Designing a minibinder for a Mycobacteriaceae peptidase

Target peptidase: MSATALRIVLTHELFHYAARVDTALDAPRWLTEGVADFVARPTTSQPAEAPPAALPSDDDLDIPGPARSRAYDRAWWFTRFVADTYGTTKLRDLYLAACGPGHSDLPRAALEVLGTDAVGLLAGWQQWMSVSS

Starting binder: MSAKDRLKQLKKIIKLLKERAQSGSFSELAPDFSEIADEIQRIAGGNKKIIKYLVRELMKASRDDDDDDDDLEVRMLRFLRRLLRPVLSPPQ

All structures and binding changes here are computed predictions, not measurements.

How would predicted binding shift if the binder took on K18→M, A21→F and L29→Y?

Result: It would probably not shift. Binder F21 reaches target L14 and Y17 as well as A18, but Y29 keeps only R92, giving up leucine's contacts with target F15, V35, F38 and L91. M18, like the lysine, only grazes target Y17. Gains and losses may cancel, and the starting binder remains the parent sequence.

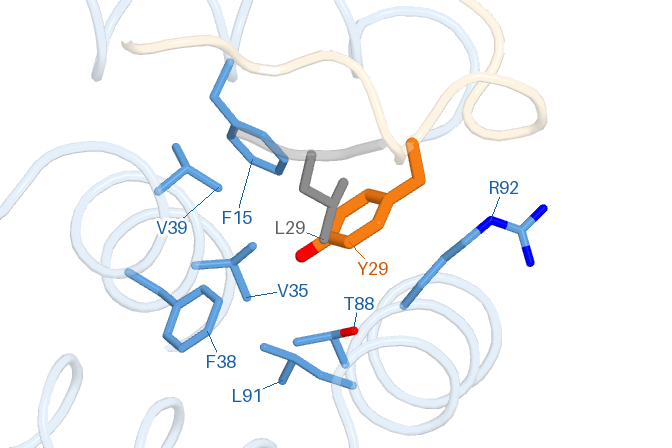
L29→Y near target F15, V35, F38 and R92, with the old side chain overlaid in gray, the new one orange and target residues blue. Here and below, any dashes link polar atoms that lie close in one sampled model; the text counts only contacts that most of the models share.

Do L17→Q, F26→I and A61→L improve predicted binding?

Result: No, they make it far worse, and the mutant cannot be placed reliably on the target. In the parent sequence, L17 lies against target L14 and Y17, F26 against F15, A19, R92 and Y95, and A61 against Y17. Polar glutamine may suit that greasy surface poorly, though any of the mutations could be responsible.

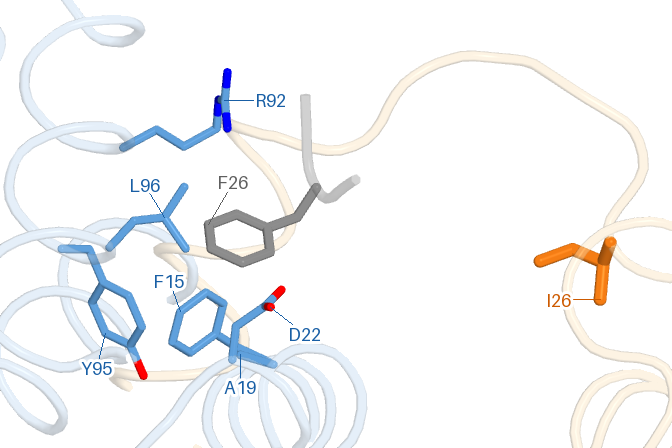
F26→I, laid onto the parent sequence's pose, with target F15, A19, R92 and Y95.

Do F79→D and V87→A strengthen the binder's modelled hold on the target?

Result: Yes, they do. Neither position, in the binder's fourth helix and the loop after it, touches the target steadily before or after, so the contacts do not explain the gain. This mutant becomes the parent sequence.

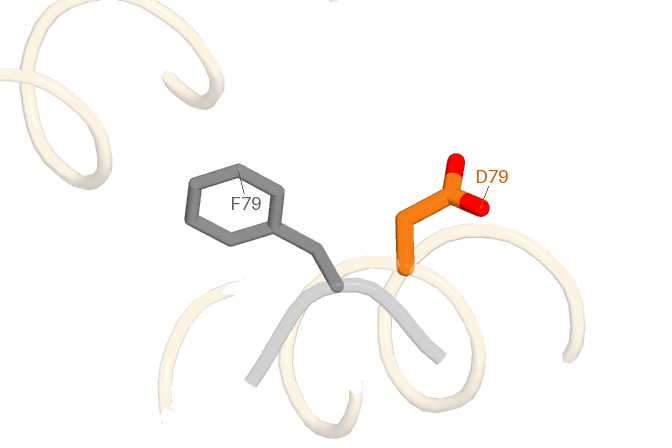
F79→D, with no target residue close enough to draw.

Is predicted binding enhanced by G24→M, V55→Y and M59→R?

Result: No, it is greatly diminished. Binder M24 gains target A18 and R59 forms a salt bridge with target E13, but Y55 trades target L10 for E13. The pose shifts, and binder L17 and A37 lose target Y17 and T11, respectively. Tyrosine may be too bulky for the valine's place on the third helix.

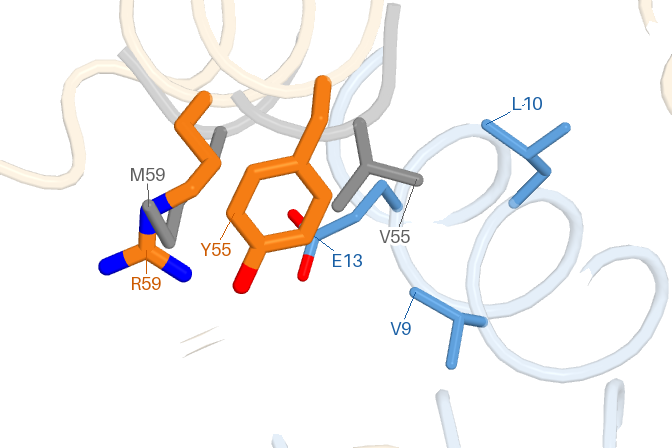
V55→Y and M59→R with target V9, L10 and E13.

If we swap in I51→M, L58→I and D67→E, does the modelled binder hold on any differently?

Result: Not really. Binder M51 still covers target L6 and L10, and I58 still covers E13, L14 and Y17, suggesting that similar hydrophobic side chains serve here. Binder 67 loses its backbone hydrogen bond to target R20, and L72 leaves target Y17, at no evident net cost.

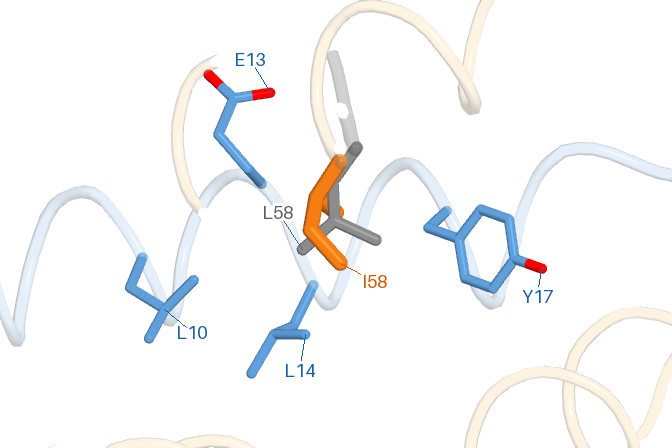
L58→I with target L10, E13, L14 and Y17.

Does the mutant with F26→L and R63→F show higher predicted affinity than the parent sequence?

Result: No, it is comparable. The smaller L26 in the binder's loop keeps target F15, A19 and Y95 while releasing D22, R92 and L96, so an aromatic ring seems dispensable. Binder 63 goes from brushing target E33 to no lasting contact.

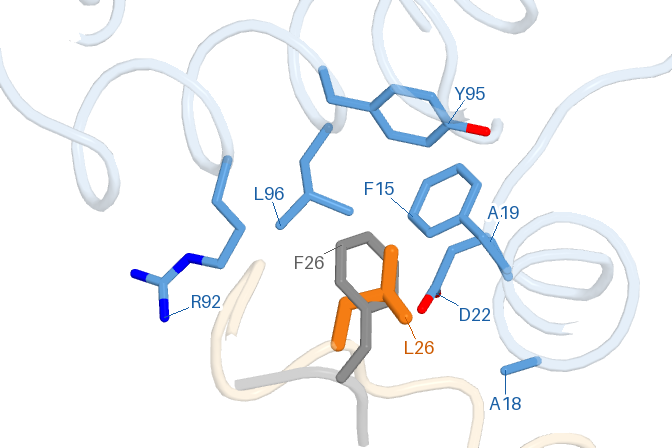
F26→L with target F15, A19, R92 and Y95.

How would predicted binding shift with L17→E and A61→V?

Result: It would likely weaken sharply, and no reliable pose emerges. Glutamate puts a charge where binder L17 met target L14 and Y17, echoing the earlier glutamine mutant. Both mutants also enlarge binder A61, which touches target Y17 and hydrogen-bonds to R20 through its backbone, so the cause is not isolated.

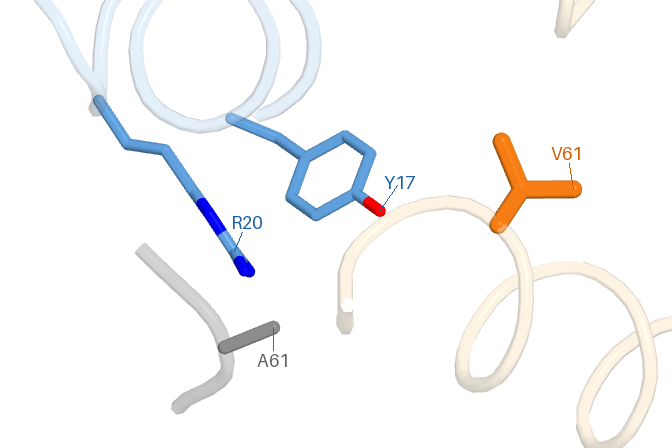
A61→V, laid onto the parent sequence's pose, with target Y17 and R20.

Do A21→L and K52→L improve predicted binding?

Result: No, they make it much worse. Binder 21 moves from target Y17 to A18, while L52 retains the lysine's contact with target L6. Binder L17 also loses target Y17, and I51 loses L10. Size at 21 is an incomplete explanation, since the earlier phenylalanine mutant held level.

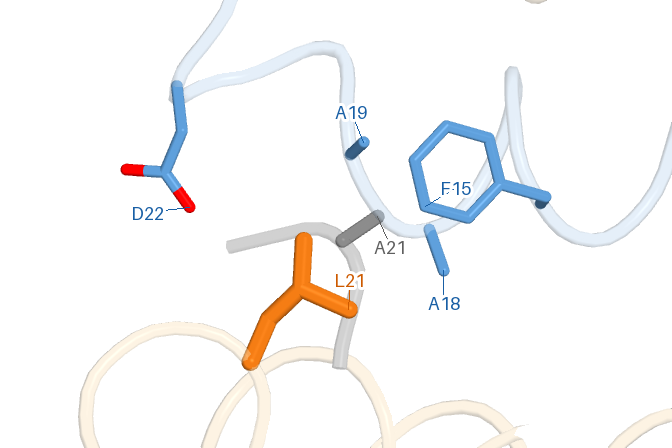
A21→L, with the old binder overlaid on the new pose, near target F15, A18, A19 and D22.

Do L17→I, L29→T and A61→L strengthen the modelled hold?

Result: No, it gets weaker. Binder I17 keeps target L14 and Y17, but the small, polar T29 abandons target V35, F38, L91 and R92. L61 keeps target Y17 and loses the backbone bond to R20, while binder F33 leaves target L14. Uncovering the hydrophobic patch may contribute, although the Y29 mutant lost much of it without a net penalty.

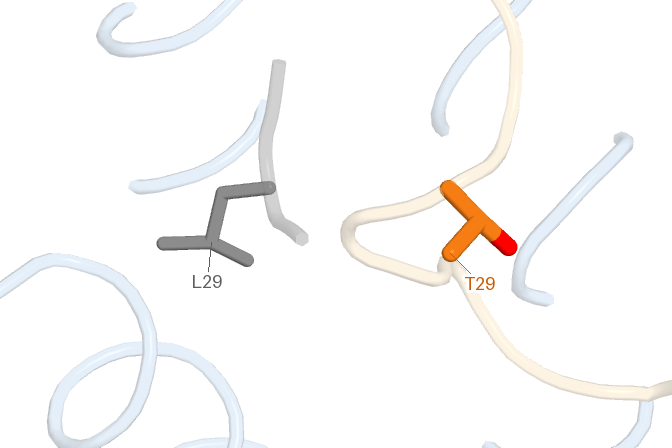
L29→T, with the old binder overlaid on the new pose and no target residue close enough to draw.

Is predicted binding enhanced by I36→V and A61→W?

Result: No, it is severely diminished. V36, on the binder's second helix, still touches target L14. W61 lies against target Y17 and R20 and keeps the backbone bond, but binder D69 loses its hydrogen bond to Y17 and L72 its contact there. The large ring may crowd these neighbors out.

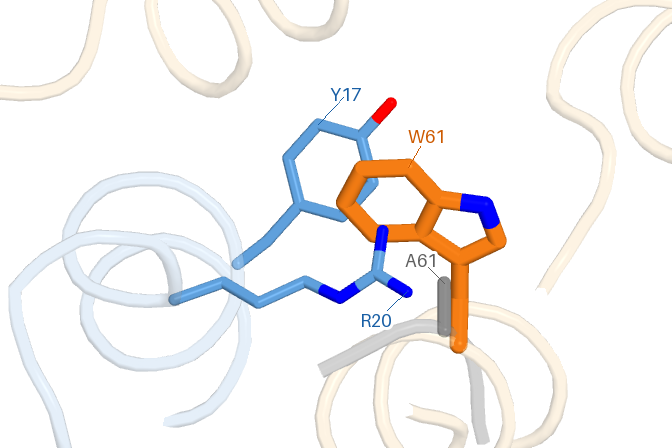
A61→W with target Y17 and R20.

If we swap in S34→A and A61→I, does the modelled binder hold on any differently?

Result: Not really; it holds much as before. Binder 34 only skims target R7 and T11 either way. I61 adds packing against target R20 while keeping Y17 and the backbone bond. Position 61 can apparently accept moderate bulk, which casts more suspicion on the polar mutations at binder 17.

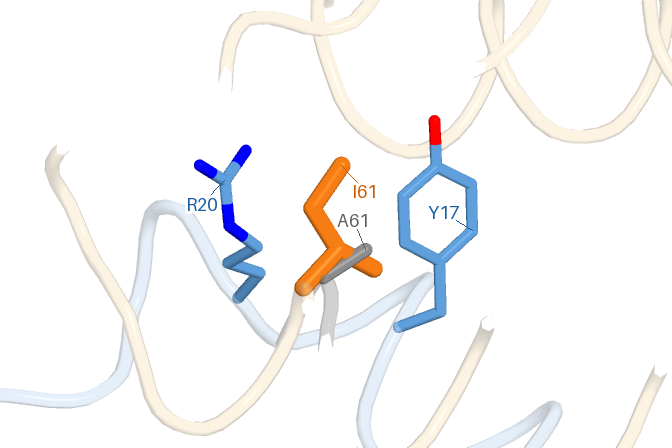
A61→I with target Y17 and R20.

Does the mutant with K18→T, L29→I and D65→N show higher predicted affinity?

Result: No, it is comparable. Binder I29 preserves the contacts with target V35, F38, L91 and R92, as suits a hydrophobic residue of leucine's size. T18 settles against target Y17, while N65 loosens the binder's contact with target L25.

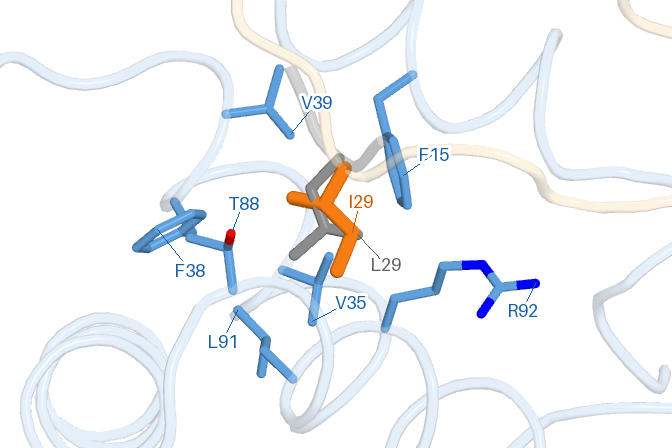
L29→I with target V35, F38, L91 and R92.

How would predicted binding shift with K15→R, F26→L and D67→R?

Result: It would probably strengthen. Binder 15 stays off the target, and L26 keeps target F15, D22 and Y95. In place of a backbone bond to target R20, binder R67 packs against both Y17 and R20, despite the nearby like charge. Arginine's long, flat-tipped side chain suits such packing, and F26→L appeared in a neutral mutant earlier, so R67 is a plausible but unproven source of the gain. This mutant becomes the parent sequence.

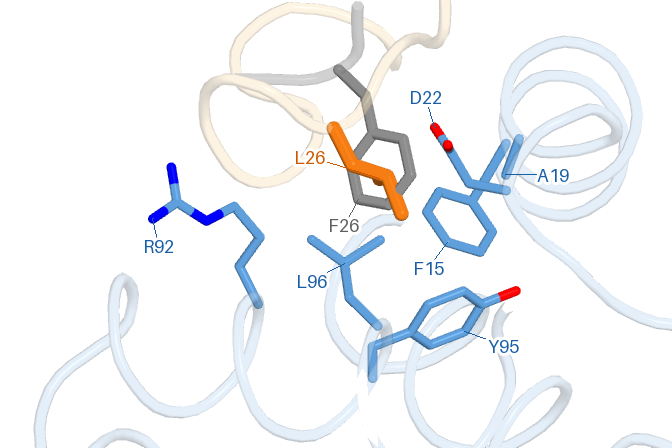
F26→L with target F15, D22 and Y95.

Do R78→E, L84→K and S89→Y improve predicted binding?

Result: No, they make it far worse. These binder positions previously had no stable contacts; now E78 forms a salt bridge with target R68, K84 touches A5, and Y89 meets I8 and P42. Meanwhile binder A21, K52 and D65 lose target Y17, L6 and L25, respectively, and D79 nears the like-charged target E13. The new contacts may come at the main interface's expense.

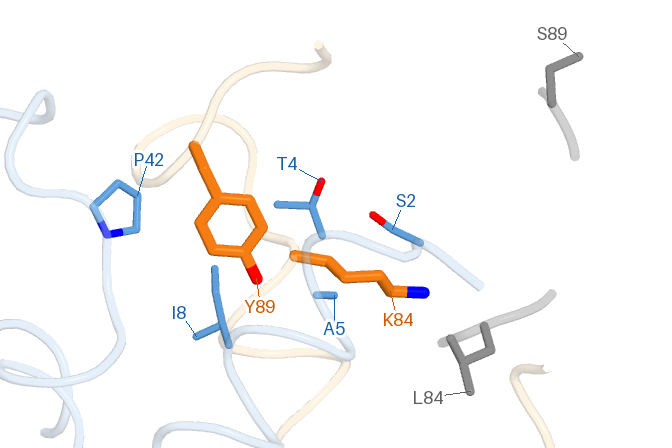
S89→Y and L84→K, with the old binder overlaid on the new pose, near target A5, I8 and P42.

Do K18→H, F33→W and Q41→Y strengthen the modelled hold?

Result: No, it gets weaker. Binder W33 keeps target A18 and V39 but loses L14 and F15, suggesting that phenylalanine fits this hydrophobic site better. H18 still only grazes target Y17. Y41 retains glutamine's contact with target R7 and hydrogen bond to the A3 backbone, though binder D38 stops packing against R7.

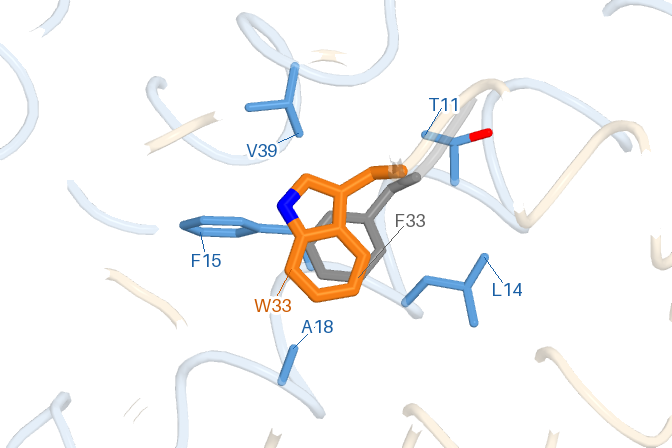
F33→W with target L14, F15, A18 and V39.

Is predicted binding enhanced by A30→S and I51→Y?

Result: No, it is diminished. The more polar binder S30 loses target V39. Y51 still touches target L6 and L10, but binder I40 leaves target L14, and Q41 loses both A3 and R7. Tyrosine may push the second helix aside where the slimmer methionine was tolerated.

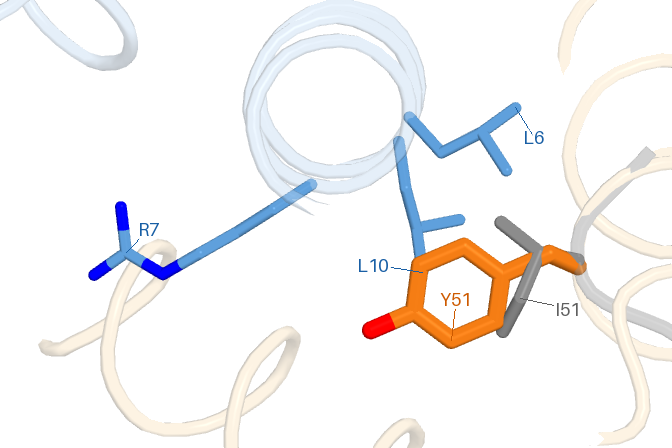
I51→Y with target L6, R7 and L10.

If we swap in Q41→I and L84→K, does the modelled binder hold on any differently?

Result: Yes, it loses much of its hold. Binder I41 touches target R7 and L10, but its side chain cannot hydrogen-bond to the A3 backbone, and binder I51 loses L10. K84 makes no lasting contact, yet both mutants carrying it fare much worse, so an effect on the binder's fold is also possible.

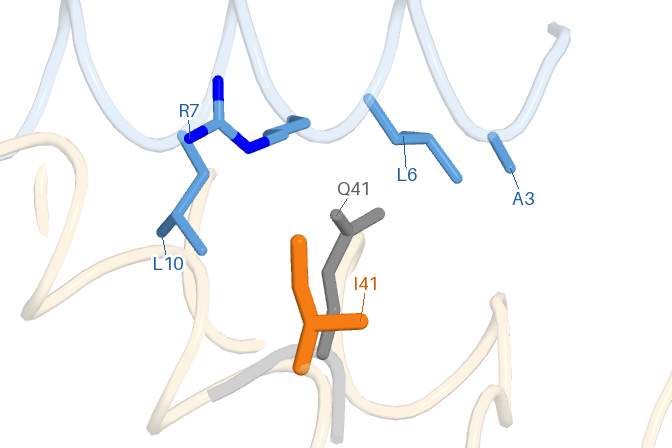
Q41→I with target A3, L6, R7 and L10.

The best design carries K15→R, F26→L, D67→R, F79→D and V87→A, and is predicted to bind far better than the starting binder.

Its sequence: MSAKDRLKQLKKIIRLLKERAQSGSLSELAPDFSEIADEIQRIAGGNKKIIKYLVRELMKASRDDDRDDDDLEVRMLRDLRRLLRPALSPPQ

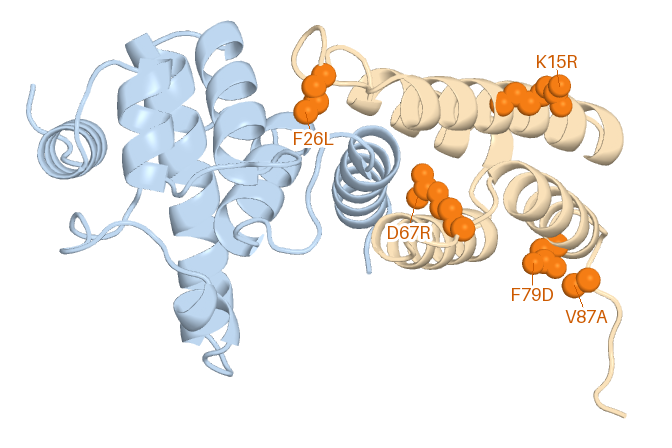
The final complex, with the target pale blue, the binder pale orange and the mutated side chains as orange spheres.

What does this target want from a binder? The predictions favor hydrophobic cover along target L6, L10, L14, F15 and Y17, supplied by binder L17, F33, I36, A37, I40, I51, V55 and L58. They favor leucine or isoleucine at binder 29, against target V35, F38 and L91, while leucine suffices at 26 and alanine or isoleucine serves at 61. Around this core, the best model pairs binder D38 with target R7, hydrogen-bonds Q41 and K48 to the target's backbone, and sets R67, D69 and L72 around target Y17, with R67 and D69 also meeting R20.

Because the mutations came in groups, the warnings are inferences. The predictions disfavor mutants with polar residues at binder 17, 29 or 30, larger aromatics at 33, 51, 55 or 61, leucine at 21, isoleucine at 41 or lysine at 84. They generally favor preserving the existing packing over adding contacts that disturb it.